User: How does a small protein grip an exposed strand edge, with backbone groups to pair and greasy side chains lying among charged ones? The target is an HTH LytTR-type domain-containing protein from Burkholderiales.

Target: MNITERGRLLRVPLAEVLYFKAELKYLTLRTATQSHVMDGSLSELEQRLGDRFLRVHRNALVAKAAVRELERHVPTDGPADADGDNGGELGWAVRIAHVNEWLAVSRRQVAAVREALAGQR

Starting 63-residue minibinder: MTREELEELAKKAIENGFKPSEGKPFVAYIDPNDENPNIIFIYFEDEEDFEEFKKLYEEYKKQ

Co-folded model of the target and the binder:
């Protein structure tokens, strides 16, 4: 008899996780249907989760299986993302499967994102 | 929750780089199930359990 009634437990399969994103004090864990707030460090998650995930930006760690498109977004008069920054003058962004969201990609990581896209067939 | 369950949670949280929340009584960690790993969120409804968890977390982390 291992579990008490005094706590709630939620299990999120890692295979369902699309990305982790840093926001202010917390990380947001995103699946196709839900978002979950958690504490932690993207750097520690990156090390722990290994090759399944790609650090596309200092604020985002994305499942390789979830990347769908990589485009250069001109940082123009268009609306900013949630943090109000397009990642520079000529920002790259990746589209995330299932949720129709775009996350900023640092210039250093563009090649790795292209490689992840090429590996999806 | 038993003290043994709280200790196990603290060890798992440390191993996976998760910390107790500062604002909400919960913790998350990765359960390395062999083929289908899960991220486990534990929400403490009993504040005494959460306080004991945090004490164990700090003690274990220093080792």
């Amino acid at each position: 008899m291992n579990i008490t009634e005094r706590g709630r437990l939620l299990r999120v399969p890692l295979a369902e996780v699309l990305y982790f994103k840093a926001e202010l004090k917390y990380l947001t864990l995103r699946t196709a249907t839900q978002s979950h707030v958690m504490d932690g460090s993207l750097s520690e998650l990156e090390q722990r989760l290994g090759d399944r995930f790609l650090r596309v930006h200092r604020n985002a760690l994305v499942a390789k299986a979830a990347v769908r498109e990589l485009e250069r977004h001109v940082p123009t008069d268009g609306p900013a993302d949630a943090d109000g920054d397009n990642g520079g003058e000529l920002g790259w962004a990746v589209r995330i499967a299932h949720v129709n969201e775009w996350l900023a990609v640092s210039r250093r990581q563009v090649a790795a994102v292209r490689e992840a896209l090429a590996g999806q067939r | 929750m038993t003290r043994e369950e709280l200790e196990e949670l603290a060890k798992k949280a440390i191993e996976n780089g998760f910390k107790p929340s500062e604002g909400k009584p919960f913790v998350a960690y990765i359960d390395p199930n062999d083929e289908n790993p899960n991220i486990i969120f534990i929400y403490f409804e009993d504040e005494e359990d959460f306080e004991e968890f945090k004490k164990l977390y700090e003690e274990y982390k220093k080792q």

Expert: The binder's second strand pairs with the target's backbone at R8, L10 and V12, while binder I39 and F41 cover a hydrophobic patch. All structures and binding effects here are computed estimates, untested by experiment.

User: Is binding lost with E5->P + P37->Y + I39->L?

Expert: No, predicted binding is preserved, and the start remains the current lead. Y37 keeps the backbone hydrogen bond to target L14 but loses target R52. L39 still meets target L14 and F20, though not L29, so a similar aliphatic side chain seems tolerated.

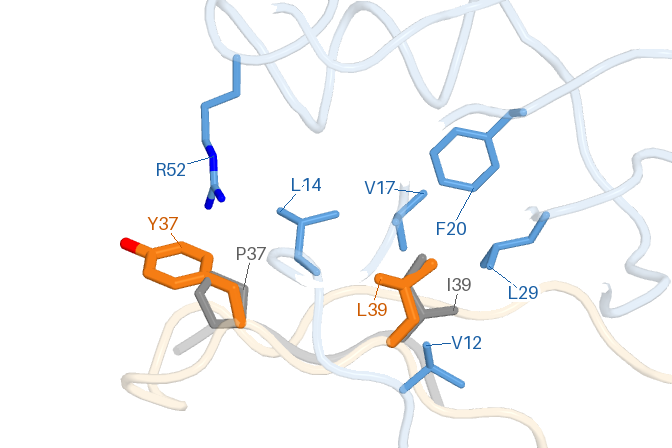
I39->L and P37->Y near target L14, F20 and L29, with old side chains gray, new ones orange and target residues blue. In every panel, a dashed line is a polar contact in that particular model; some don't hold up in repeat predictions, and the text doesn't count them.

User: Does G23->E + K24->Q + F26->M enhance affinity?

Expert: Yes, predicted affinity is greatly enhanced, making this the current lead. M26 lies against target M38 as phenylalanine did, while E23 and Q24 only graze the target. Binder G17 and K19 gain backbone hydrogen bonds to target S41 and D39, suggesting a better-seated loop, though no substitution can be singled out.

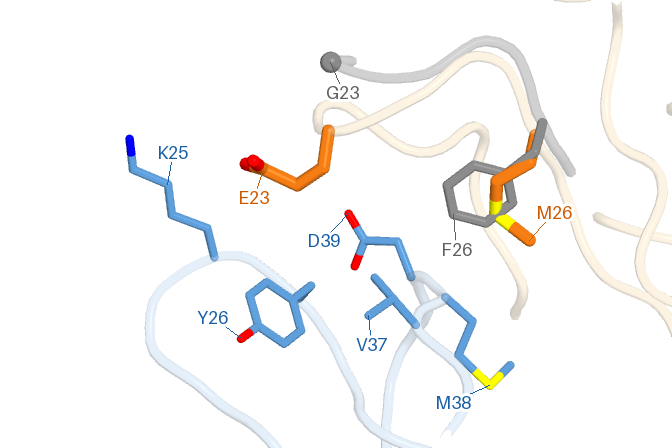
F26->M and G23->E near target K25, Y26 and M38.

User: What happens to binding with N38->Y?

Expert: It likely stays put, so the lead stands. Tyrosine touches target R11, V12 and P13 just as asparagine does; the ring apparently adds little.

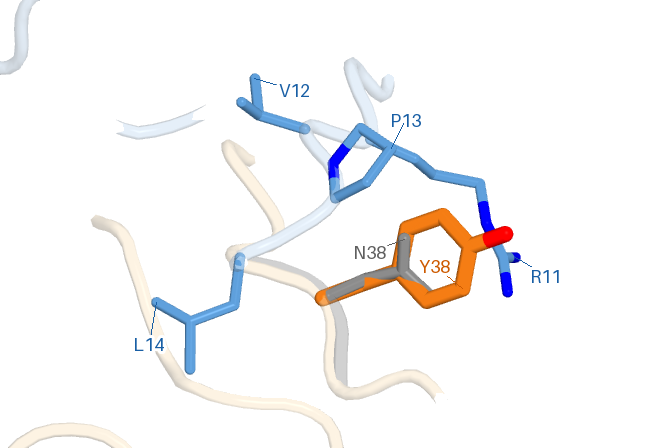
N38->Y beside target R11, V12 and P13.

User: Does F18->Y + I42->F + Y43->S bind less or more avidly than the current lead?

Expert: Far less avidly, by prediction. Y18 only brushes target M38 and L45, where phenylalanine nestles, and the loop's bonds to target S41 and D39 vanish. F42 adds contact with target G7, while S43 keeps the backbone bond to target R8 without tyrosine's packing. Lost packing is a plausible cause.

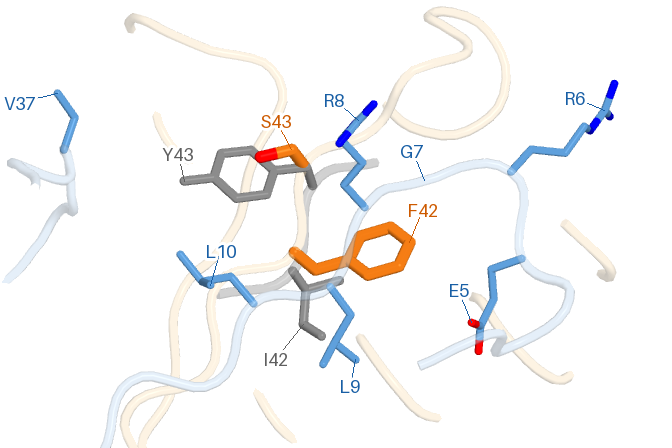
I42->F and Y43->S along target G7, R8 and L9.

User: Is binding lost with S21->E + P37->I + E45->R?

Expert: Yes, predicted binding declines steeply, with no reliable docking. E21 could repel target D39, and R45 puts positive charge near target R8, but neither effect is separable from losing the proline.

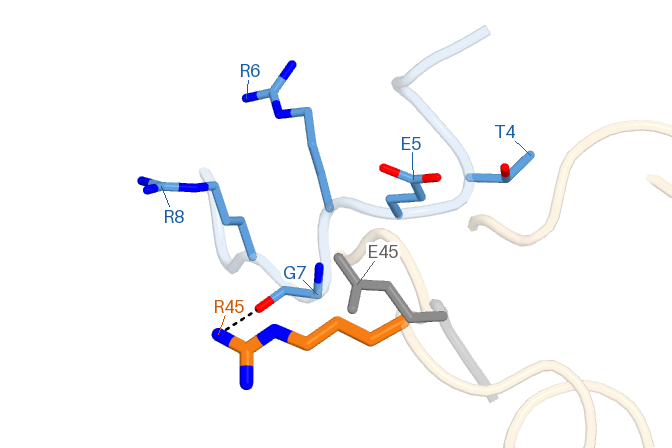
E45->R near target R6, G7 and R8.

User: Does F18->Y + P20->N + N38->W enhance affinity?

Expert: No, modelled affinity is diminished. W38 retains target R11 but loses V12 and P13. Y18 stays against target M38 and L45, yet the same loop bonds disappear again. The hydroxyl may disturb this loop, although it never appears alone.

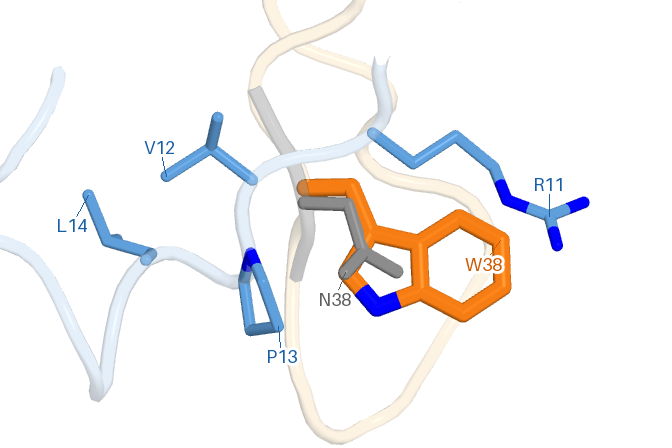
N38->W beside target R11, V12 and P13.

User: What happens to binding with S21->N?

Expert: It likely goes up, and this becomes the current lead. Serine skims only target D39; the longer asparagine also reaches V37 and M38. These light contacts may explain the gain.

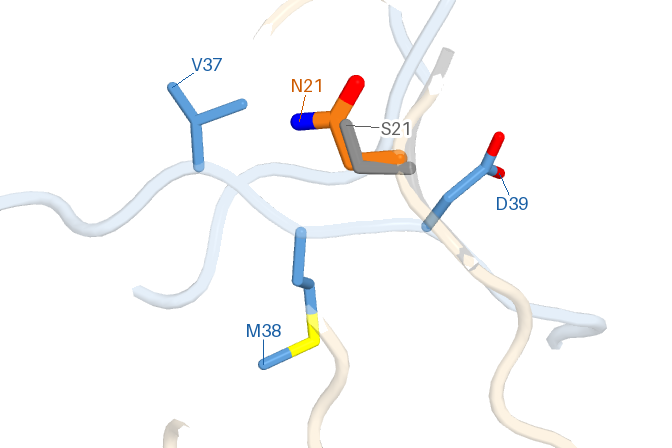
S21->N beside target V37, M38 and D39.

User: Does E5->D + I39->Y + F41->W bind less or more avidly?

Expert: Far less avidly in the prediction, which finds no dependable placement. In the lead, I39 fits against target L14, F20 and L29, and F41 against L10, V12, L29, H36 and M38. Enlarging both probably crowds the patch.

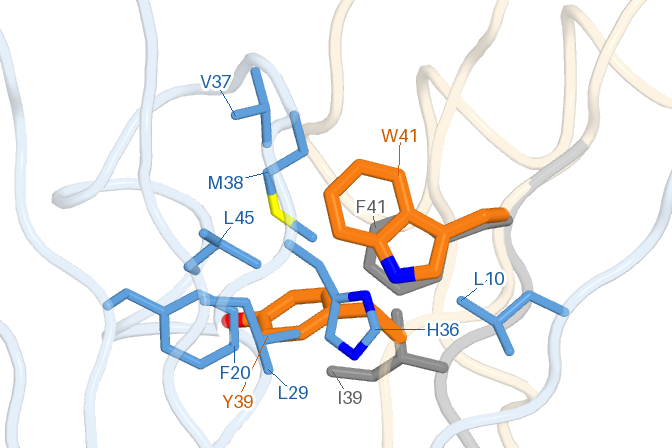
F41->W and I39->Y, overlaid on the earlier pose, near target F20, L29 and M38.

User: Is binding lost with N21->K + M26->V + P37->W?

Expert: Yes, expected binding falls sharply, and the pose is uncertain. Valine may be too short to reach target M38 as methionine does. Lysine and tryptophan also add bulk near target D39 and L14, leaving the cause unresolved.

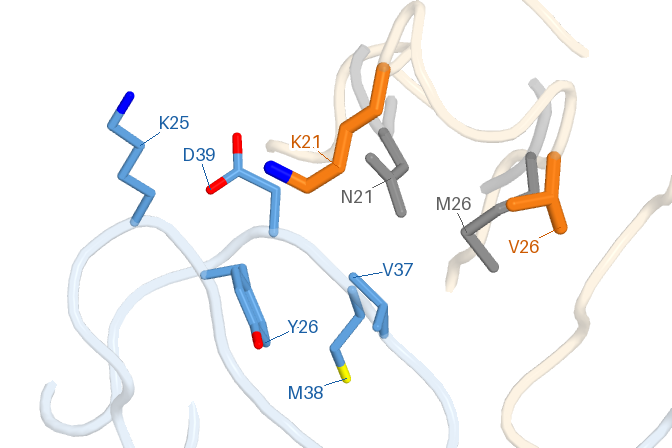
N21->K and M26->V near target V37, M38 and D39.

User: Does K19->P + P20->I + N21->S + E45->D enhance affinity?

Expert: No, predicted affinity is diminished. Proline lacks an amide hydrogen, and position 19 loses its backbone bond to target D39. S21 hydrogen-bonds to that aspartate, I20 drifts away, and D45 still touches target G7. These mixed changes identify no single cause.

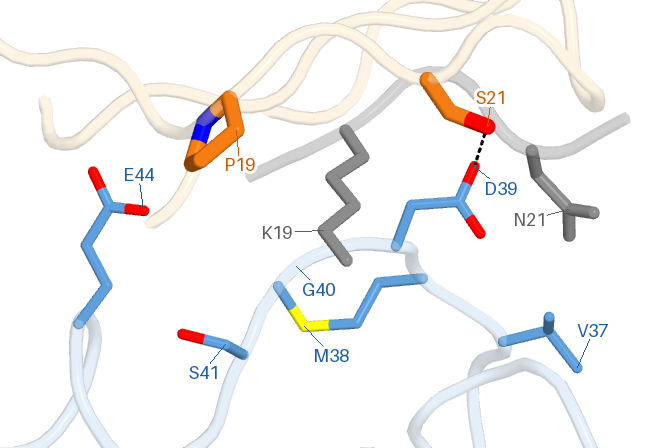
K19->P and N21->S near target D39, G40 and E44.

User: What happens to binding with E23->Y + I39->T + D49->Y?

Expert: It likely goes far down, with no trustworthy pose. Threonine would bring a smaller, polar side chain to target L14, F20 and L29, a plausible penalty, though the two tyrosines may contribute.

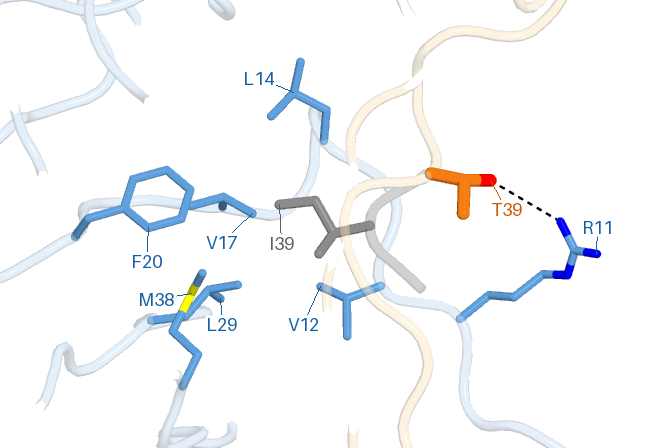
I39->T facing target L14, F20 and L29.

User: Does K19->P + P25->G + N38->S + L56->I bind less or more avidly?

Expert: More avidly, as modelled, giving a new current lead. P19 again gives up the bond to target D39, so that bond appears dispensable. Position 38 shifts from target P13 to R11, and binder N16 and E23 gain hydrogen bonds to target R48 and Y26. G25 and I56 make no lasting contact, and M26 loosens from target M38. The loop may be resettling favorably.

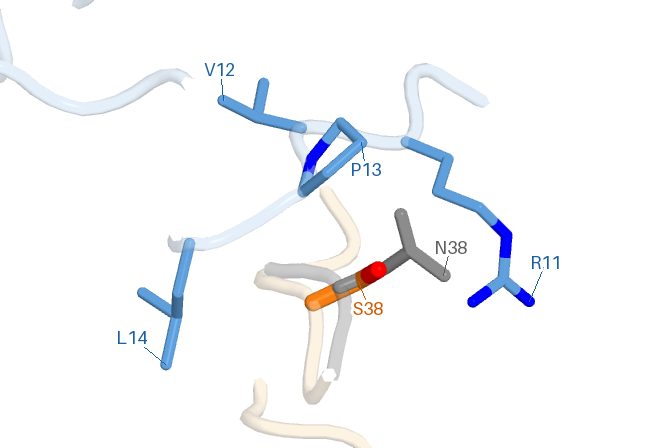
N38->S beside target R11 and P13.

User: Is binding lost with A13->V + N33->D + D34->P?

Expert: No, predicted binding improves, and all three carry forward. None steadily touches the target before or after, so contacts don't explain this. Proline might stiffen its loop.

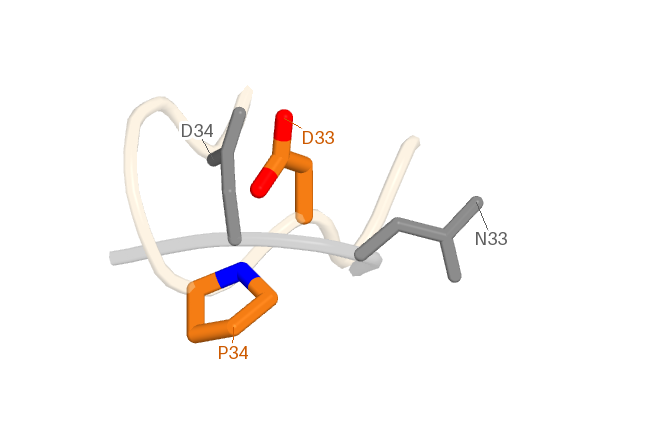
D34->P and N33->D, with no target residue close enough to draw.

User: Does I14->L + P20->I + N21->S enhance affinity?

Expert: Yes, computed affinity is enhanced, and this becomes the current lead. Binder L14 stays off the interface, I20 grazes target D39, and S21 hydrogen-bonds to it as asparagine does in the preceding lead. Binder F18, P19 and Q24 gain contacts with target R48, G40 and V37, respectively. Both loop substitutions also appear in an earlier losing step, so their context evidently matters.

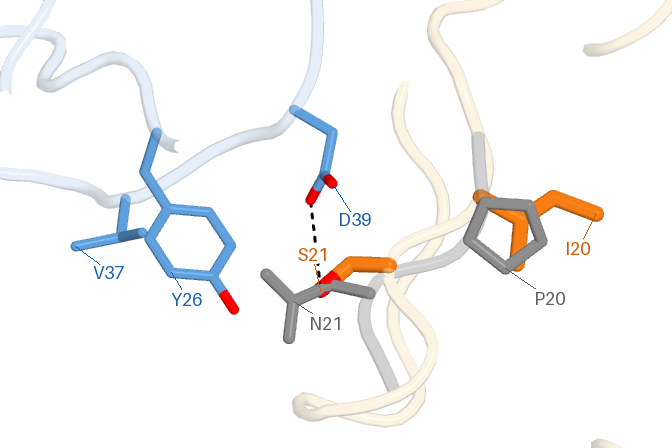
N21->S and P20->I near target V37 and D39.

User: What happens to binding with N16->E + I39->E + F41->Q?

Expert: It likely drops a long way, with no credible arrangement. N16's bond to target R48 uses backbone, so the likelier problem is burying a charge and an amide where I39 and F41 cover hydrophobic surface.

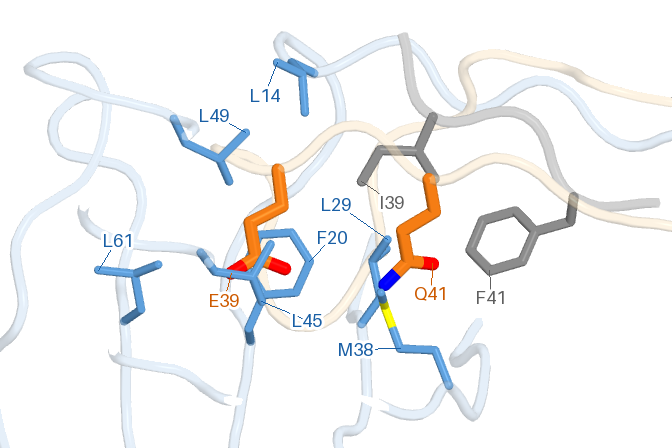
F41->Q and I39->E, overlaid on the earlier pose, near target F20, L29 and M38.

User: Does M1->V + M26->E + E45->Y bind less or more avidly?

Expert: Far less avidly by prediction, and docking is unreliable. Binder M1 and E45 both rest against target R8 in the lead. Removing that acid and placing another beside hydrophobic target V37 and M38 could each hurt.

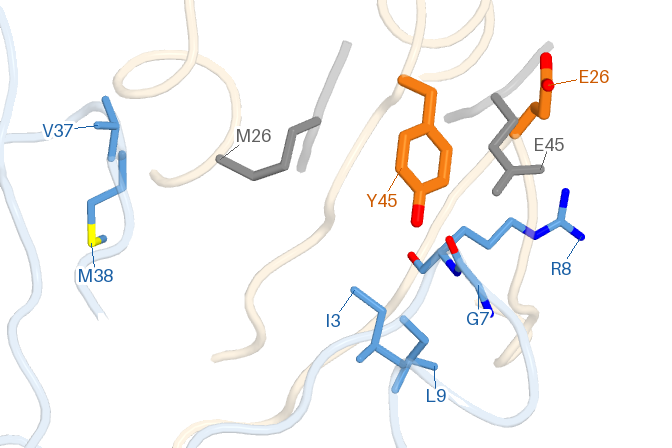
E45->Y and M26->E, overlaid on the earlier pose, near target R8, V37 and M38.

User: Which design comes out best?

Expert: The lead formed by I14->L + P20->I + N21->S, which is predicted to bind far better than the start, with a confidently modelled interface.

Final sequence: MTREELEELAKKVLENGFPISEEQGMVAYIDPDPENPSIIFIYFEDEEDFEEFKKIYEEYKKQ

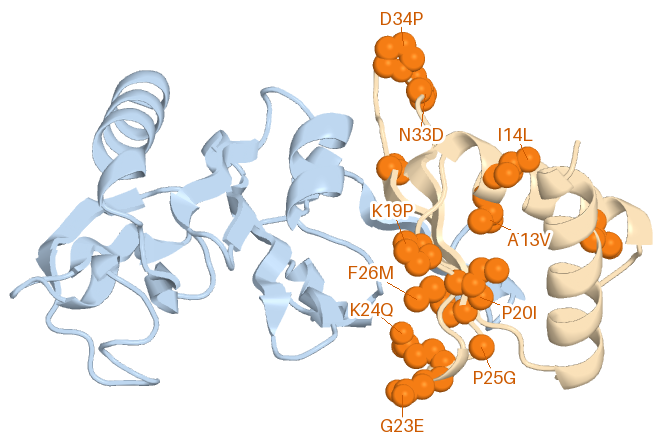
The final complex, target pale blue and binder pale orange, with side chains differing from the start as orange spheres.

User: What does this target want from a binder?

Expert: The predictions favor backbone pairing from binder positions 37, 39, 41 and 43 to target L14, V12, L10 and R8. They favor isoleucine or leucine at binder 39, phenylalanine at 41 over the hydrophobic patch, and phenylalanine at 18 against target M38 and L45.

Around that core, they favor polar partners: binder D31 and S38 for target R11, E23 for target K25 and Y26, and serine or asparagine at 21 for target D39. The improvements all leave the core side chains intact and alter loops and other peripheral positions.

They disfavor polar or oversized residues at binder 39 and 41, tyrosine at 18, and replacing M26 or E45, though these warnings all come from combined substitutions.